# Mutating a nanobody against holo-[acyl-carrier-protein] synthase

The target is holo-[acyl-carrier-protein] synthase from Planctomycetota.

Target sequence: MQVIGHGIDLVDVERIEDMLERHGTRFIERCFTVREQMYCESSPGSRSQRYAARFAAKEAVFKALGTGLVEGMAFSQIEVVREPDGRPWIQLQGRVSEVASNLGITQWQVSLSHIATHATASAIAQGAPPA

Starting nanobody, numbered sequentially along the chain: QVQLQESGGGLVQAGGSLRLSCAASGRTFSLNSMGWFRQAPGKEREFVAAINLRVGSTYDADSVKGRFAISRDNAKNTVYLQMNSLKPEDTAVYYCAASRNVLLTEDDFGVDYWGQGTQVTVSS

Predicted complex (target, then binder):
């Protein structure tokens, strides 16, 4: 098992707030799964920070993949899932899952953090690169 | 903070070729993607192509696939759009776009900076 990629991202919460206000449902539905939306919307006081942290995590995953833009990829194909104890992990779908599999990625390590003004995430892809 | 300047637009005959350039200046270290959108008269702005500035991978809209190619100058923050086999329906104002996102999608909500636009007119 080796590290195939590592990505980190820092996101301005105000930028995410602007996207939520200006684009509303289009931004939310295009970038976040229903489960992520339920979590983010469940806390009005931290709603923007929660969305920002998930956005940062998705950016970090794309950076860790290292492939850049691949046709058919979407932010909603990366889901940040929380265990009951609050521990985050990554579930992939669609084209993103296919790309990760083709790179030999079998698991992810993810960490998210935020303050009032910024959110950050780190994503480490692990597995066995193809021969 | 980031300024985008397009060039290379103009009038060209159908079937011809044109190359657009977009130079980014200012605080460009924060950019992760650049691309092109276009807007024909009376139509909404639509995605044309994007390039990831870290790895150089590209993504083209279906309407231009095989005819247009986005690329970048290895010396940095200039991207190009090579347009071949031009058709009258390619007539539009072409806008350079830049984003702090790694993934610049067909939606414009992730675009942080826009250029002023350059006119491309394809005559029959």
């Amino acid at each position: 098992m080796q590290v195939i990629g590592h990505g980190i991202d820092l996101v301005d919460v105000e930028r995410i707030e602007d996207m939520l206000e200006r684009h509303g449902t289009r931004f939310i539905e295009r970038c976040f799964t229903v489960r992520e939306q339920m979590y983010c919307e469940s806390s009005p006081g931290s709603r923007s920070q929660r969305y920002a942290a998930r956005f940062a995590a998705k950016e970090a995953v794309f950076k860790a993949l290292g492939t850049g833009l691949v046709e058919g990829m979407a932010f909603s194909q990366i889901e940040v899932v929380r265990e009951p104890d609050g521990r985050p992990w990554i579930q992939l779908q669609g084209r993103v899952s296919e790309v990760a599999s083709n790179l030999g990625i079998t698991q992810w390590q993810v960490s998210l953090s935020h303050i009032a003004t910024h959110a950050t995430a780190s994503a480490i892809a692990q597995g066995a690169p193809p021969a | 903070q980031v300024q985008l300047q397009e060039s290379g637009g103009g009038l060209v005959q159908a079937g011809g070729s044109l190359r657009l350039s977009c130079a980014a200046s200012g605080r460009t270290f924060s950019l992760n993607s650049m691309g092109w959108f276009r807007q024909a008269p009376g139509k909404e702005r639509e995605f044309v192509a994007a390039i990831n500035l870290r790895v150089g991978s590209t993504y083209d809209a279906d309407s231009v696939k095989g005819r247009f190619a986005i690329s970048r100058d290895n010396a940095k923050n200039t991207v190009y759009l090579q347009m071949n086999s031009l058709k009258p329906e390619d007539t539009a104002v072409y806008y350079c776009a830049a984003s702090r996102n790694v993934l610049l999608t067909e939606d414009d909500f992730g675009v942080d900076y826009w250029g002023q636009g350059t006119q491309v007119t394809v005559s029959s």

Every structure and every effect on binding here is a computational prediction, not a measurement.

1. Do the nanobody mutations S57R and F109Y help or hurt? Prediction: They hurt badly. In the parent, S57 in CDR2 hydrogen-bonds to the backbone of target loop residues T67 and L69, while F109 in CDR3 nestles against the target's helical residues H23, F27, R30 and C31. The mutant cannot be placed reliably on the target. Either site may lack room for the larger side chain, but we cannot tell which mutation is responsible.

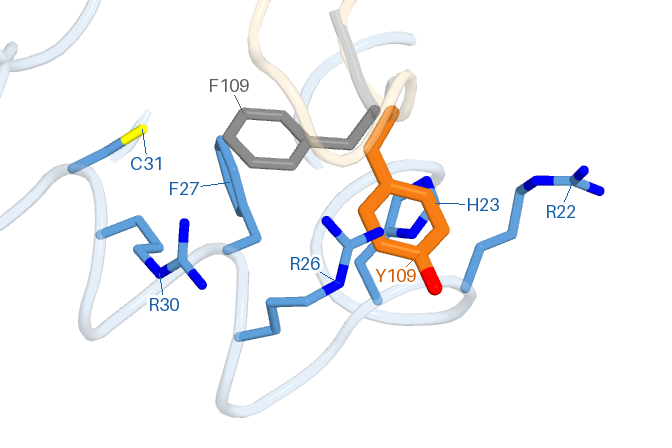
F109Y overlaid on the parent's pose, with the old side chain gray, the new one orange, and target residues including H23, F27, R30 and C31 blue. Each close-up shows one of several predicted models, with close polar atoms joined by dashes; the text counts only contacts that most of the models share.

2. What's the verdict on S57Y with Y59W? Prediction: Unfavourable, with weaker binding. The parent's Y59 rests against target L69 and E71, on the same loop that S57 holds by its backbone. Enlarging both CDR2 residues may crowd that loop, though the mutant's position is too uncertain to show it.

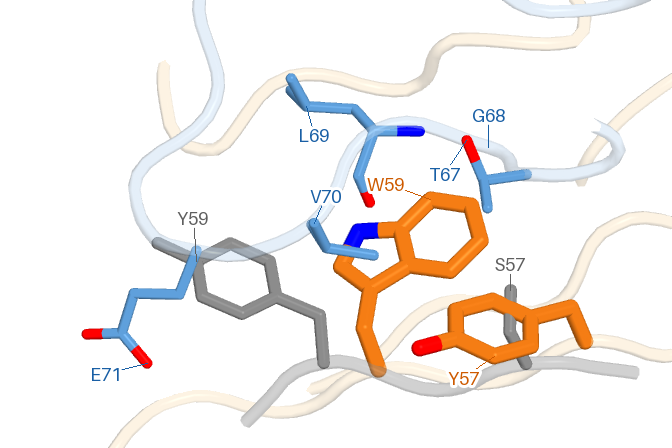
S57Y and Y59W beside the target loop from T67 to E71.

3. Do R54Q and L103W disrupt the binder's association with the target? Prediction: No, association is essentially unaffected. R54 in CDR2 only grazes target K63, and Q54 makes no lasting contact. In CDR3, W103 keeps leucine's contacts with target F62, L69 and F75 and adds M73 and A74, while binder T105 now meets target L69. This hydrophobic patch seems to accept a large ring, but the extra contact brings no net gain, and the parent stays.

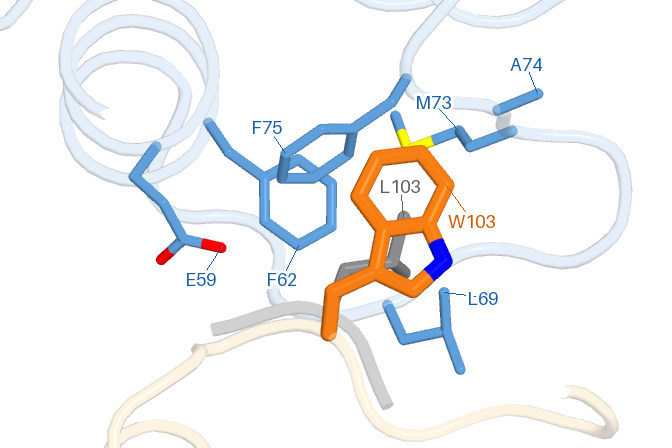
L103W among target F62, L69, M73, A74 and F75.

4. Suppose we introduce I51Y and F109E. What happens to binding? Prediction: Binding falls steeply. I51 in CDR2 has only a glancing contact with target L69, whereas F109 is packed against the site around target F27 and C31. No dependable pose emerges for the mutant. A carboxylate is probably a poor substitute for a nonpolar ring there, although the bulkier Y51 could also contribute.

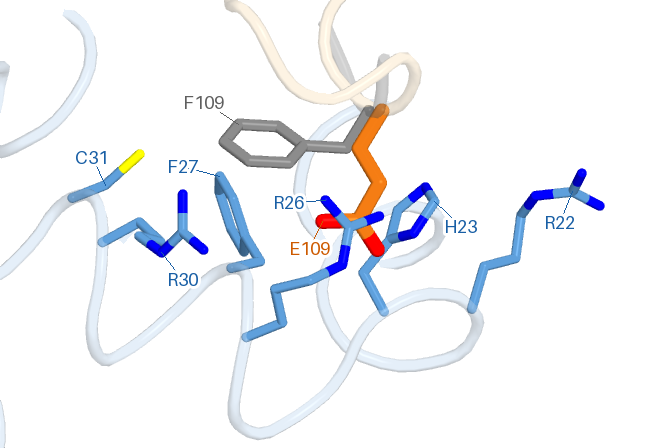
F109E overlaid on the parent's pose, near target H23, F27, R30 and C31.

5. Do Y59D and L103V reduce the binder's affinity for the target? Prediction: Yes, affinity seems to decrease. The mutant's placement is uncertain, so we must reason from the parent. Aspartate replaces a ring lying against target L69 and E71, and may repel that glutamate. Valine, shorter than leucine, may not reach target F62 and F75.

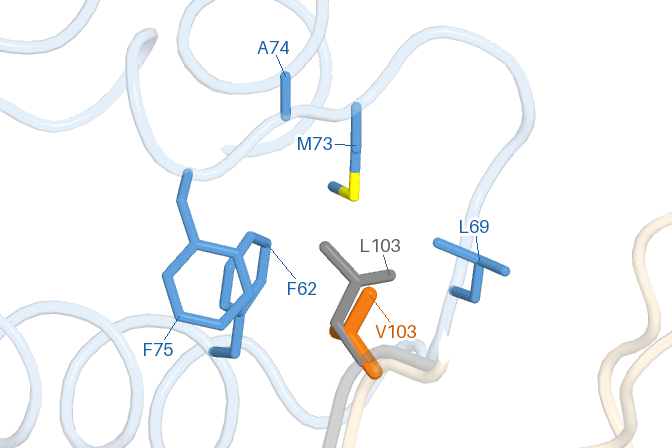
L103V with target F62, L69, M73, A74 and F75.

6. What do D108N and F109Y do to the binder's affinity for the target? Prediction: They lower it sharply. Asparagine removes the charge behind the salt bridge from binder D108 to target R26, and tyrosine adds a hydroxyl to the ring lying against target F27. The mutant has no trustworthy pose. F109Y is shared with mutant 1, which casts suspicion on that hydroxyl without isolating it.

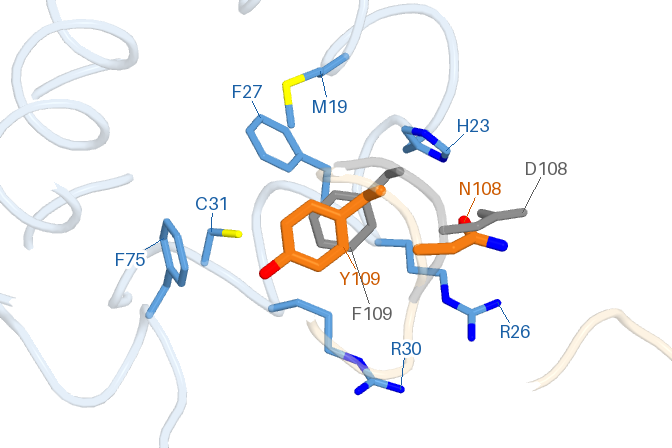
D108N and F109Y with target H23, R26, F27, R30 and C31.

7. Does S57N alone help or hurt? Prediction: Neither. Asparagine preserves serine's hydrogen bonds to the backbone of target T67 and L69 and adds packing against G68. A small, neutral polar side chain seems sufficient for this loop, and the parent keeps its serine.

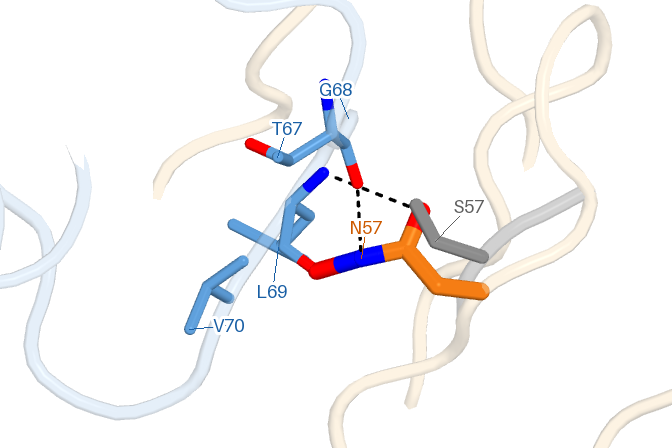
S57N beside target T67, G68, L69 and V70.

8. What's the verdict on F109Q with G110K? Prediction: Very unfavourable, with much weaker binding. Glutamine puts a polar amide where the ring meets target H23, F27, R30 and C31. Binder G110 just brushes target R15 and M19, so lysine could bring both crowding and charge repulsion. These are inferences, since the mutant cannot be positioned with confidence.

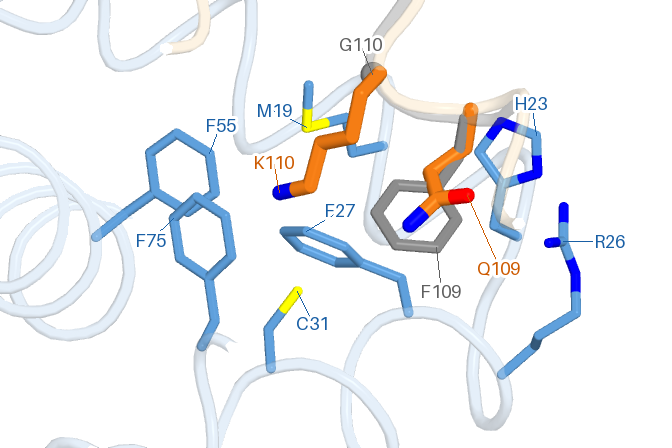
F109Q and G110K overlaid on the parent's pose, near target M19, H23, F27 and C31.

9. Do L103P and F109L disrupt the binder's association with the target? Prediction: Yes, association is severely disrupted. Two hydrophobic contact points of CDR3 change together, one facing target F62 and the other target F27, and no reliable pose results. Proline may distort the loop, and leucine may not reproduce the packing of a flat ring. Either could account for the loss.

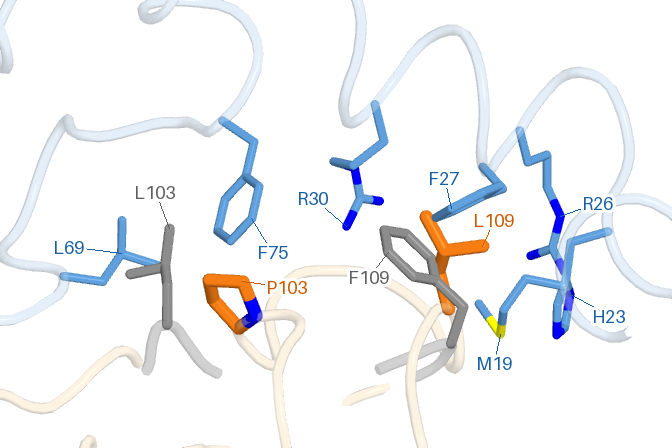
L103P and F109L with target H23, F27, R30, L69 and F75.

10. Suppose we introduce S33T and L104F. What happens to binding? Prediction: Binding increases. Position 33 in CDR1 has no persistent target contact as either residue, and position 104 in CDR3 only skims target L69 before and after. Binder L103 even loses its packing against that leucine. The contacts do not explain the gain, but both mutations pass into the new parent.

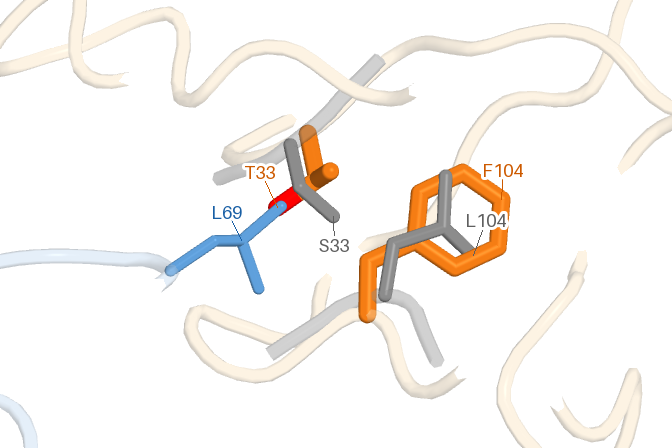
S33T and L104F, shown with target L69.

11. Does L103R reduce the binder's affinity for the target? Prediction: Yes, affinity seems to decrease. Arginine retains leucine's packing against target F62 and F75, reaches L69, and hydrogen-bonds to the backbone of M73. Added contacts need not make a better interface: the cost of holding a charge among nonpolar side chains probably outweighs them.

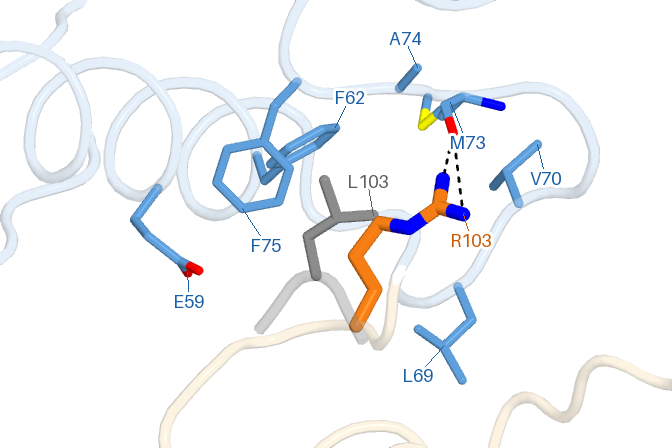
L103R among target F62, L69, M73 and F75.

12. What do V102W and L103F do to the binder's affinity for the target? Prediction: They raise it. W102, like the valine before it, makes a backbone hydrogen bond to target E59 and lies against F62 and K63. F103 keeps target F62 and F75, adds M73 and A74, and gains its own backbone hydrogen bond to E59. An uncharged ring plausibly fills this patch better, although the credit belongs to the pair. Both are carried forward.

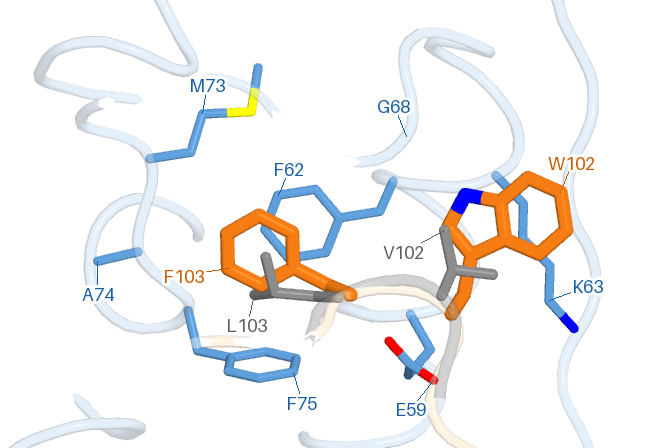
V102W and L103F with target E59, F62, K63, M73, A74 and F75.

13. Do S57E and F103Y help or hurt? Prediction: They hurt a great deal. E57 touches target T67 but gives up the hydrogen bonds to the loop's backbone, perhaps because a carboxylate cannot donate one. Y103 contacts target F62 and L69, losing M73, A74, F75 and the bond to E59, which suggests that its hydroxyl suits the patch poorly. The salt bridge from binder D108 to target R26 also disappears.

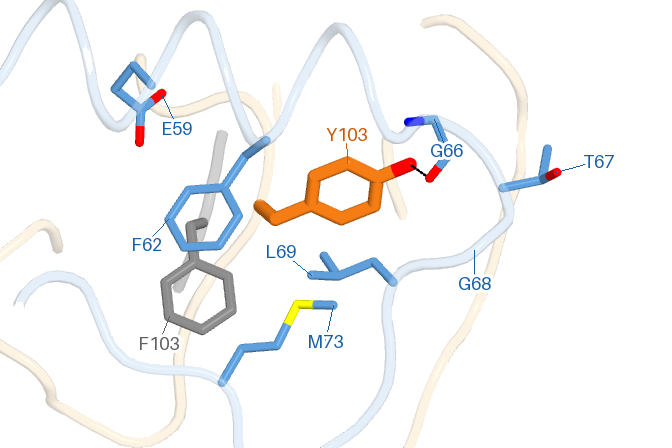
F103Y with target E59, F62, L69 and M73.

14. What's the verdict on D107R? Prediction: Strongly unfavourable, with far weaker binding. D107 in CDR3 forms salt bridges with target R26 and R30, whereas arginine sets a positive charge beside R26. Binder E106 picks up a bridge to target R30, and binder F103 gains target L69 but loses M73, A74 and its bond to E59. Repulsion at one position appears to unsettle the loop further along.

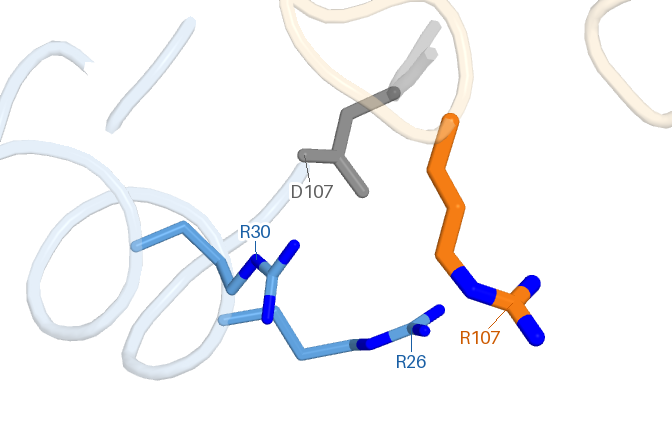
D107R beside target R26 and R30.

15. Do V55L and D112P disrupt the binder's association with the target? Prediction: Yes, association is greatly disrupted. V55 in CDR2 sits at the fringe of target G66, T67 and G68, while D112 in CDR3 forms a salt bridge with target R15. Proline cannot make that bridge and may bend the backbone, and leucine may crowd the target loop. The mutant's pose is too uncertain to decide between these explanations.

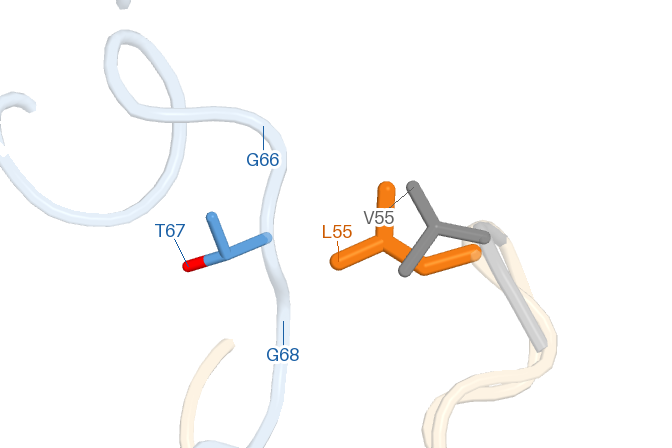
V55L overlaid on the parent's pose, beside target G66, T67 and G68.

16. Suppose we introduce S99N. What happens to binding? Prediction: Binding decreases. S99 in CDR3 makes only marginal contact with target R15, and N99 has no consistent target partner. So small a change in contacts hardly explains the result; serine may instead help to maintain the shape of CDR3.

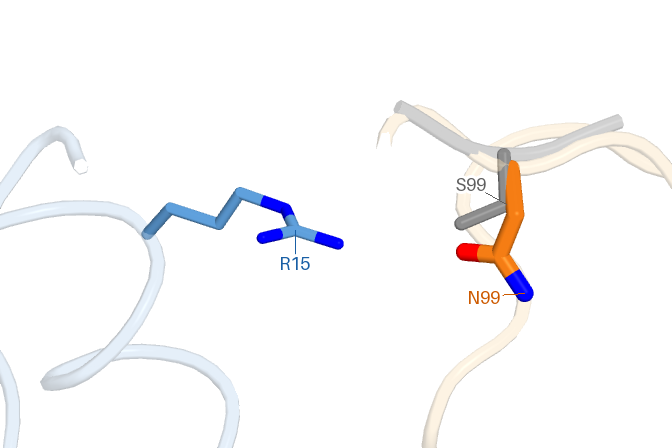
S99N, shown with target R15.

17. Does D107S reduce the binder's affinity for the target? Prediction: No, affinity seems to increase. Serine surrenders the salt bridges to target R26 and R30 and scarcely reaches either. Elsewhere, binder N52 and F103 gain packing against target L69, and binder V55 against target G68. Set beside mutant 14, this suggests that the bridges are dispensable but a positive charge is unwelcome, and that a small neutral residue lets the binder settle against the target loop. D107S joins the parent.

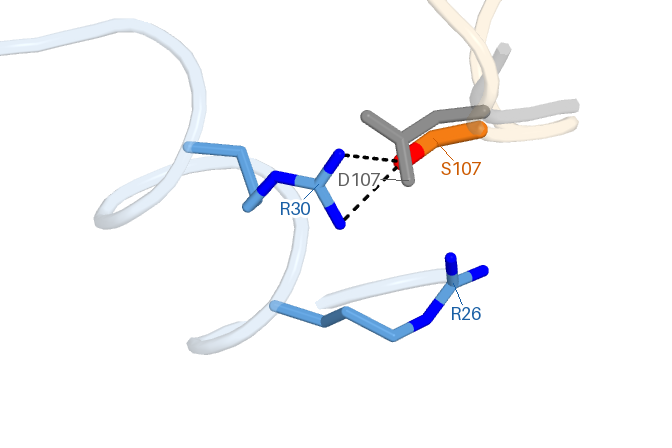
D107S beside target R26 and R30.

18. What do S57N and N101D do to the binder's affinity for the target? Prediction: They lower it. N57 keeps serine's contacts. In CDR3, D101 still touches target F55 and turns a hydrogen bond with R15 into a salt bridge, but it also brings negative charge close to target E59. Binder F103 loses target L69. Since S57N alone is neutral in an earlier parent, repulsion between D101 and the target's glutamate is the likelier cause.

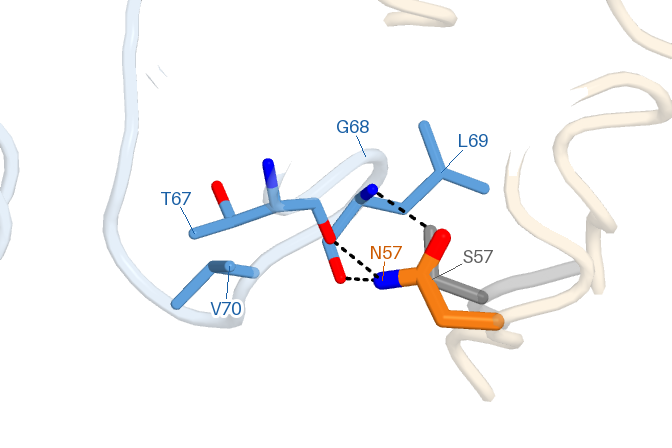
S57N with target T67, G68, L69 and V70.

The best design overall is mutant 17, which carries S33T, V102W, L103F, L104F and D107S. It is predicted to bind far better than the starting nanobody, and its interface is modelled with confidence.

Final sequence: QVQLQESGGGLVQAGGSLRLSCAASGRTFSLNTMGWFRQAPGKEREFVAAINLRVGSTYDADSVKGRFAISRDNAKNTVYLQMNSLKPEDTAVYYCAASRNWFFTESDFGVDYWGQGTQVTVSS

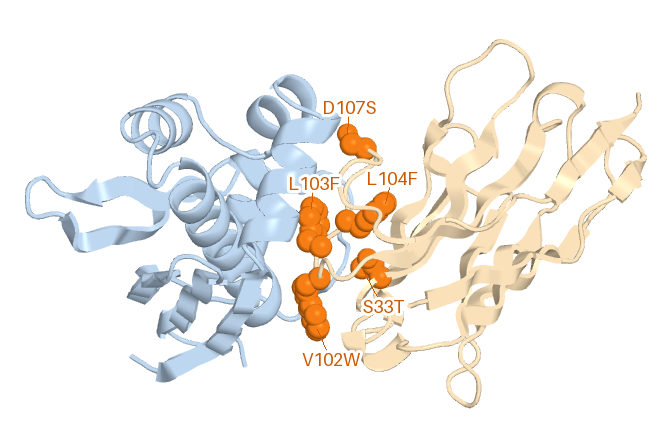
The whole final complex, with the target pale blue, the binder pale orange, and the side chains that differ from the start as orange spheres.

So what does this target want from a binder? The predictions favour nonpolar rings at two CDR3 positions: F103 against target F62, L69, M73, A74 and F75, and F109 against target H23, F27, R30 and C31. Every mutant that replaces F109 fares far worse, although each also carries another mutation. F103 is favoured together with W102, which lies on target F62 and K63. T33 and F104 are likewise favoured as a pair, for reasons the contacts leave open.

Around those rings, the predictions favour a small, neutral hydrogen-bonding residue at binder position 57 for the backbone of target T67 and L69, with binder Y59 alongside. They also favour keeping binder N101 neutral near target R15 and E59, and having serine at positions 99 and 107. The best design retains the salt bridges from binder D108 to target R26 and from binder D112 to target R15, though neither is tested alone.

The changes to avoid, on these predictions, are arginine at binder position 103 or 107 and asparagine at 99. Less certainly, because they come from paired mutations, the same goes for a hydroxyl on the ring at 103 or 109, a bulky or charged residue at 57, and an acid at 59 or 101.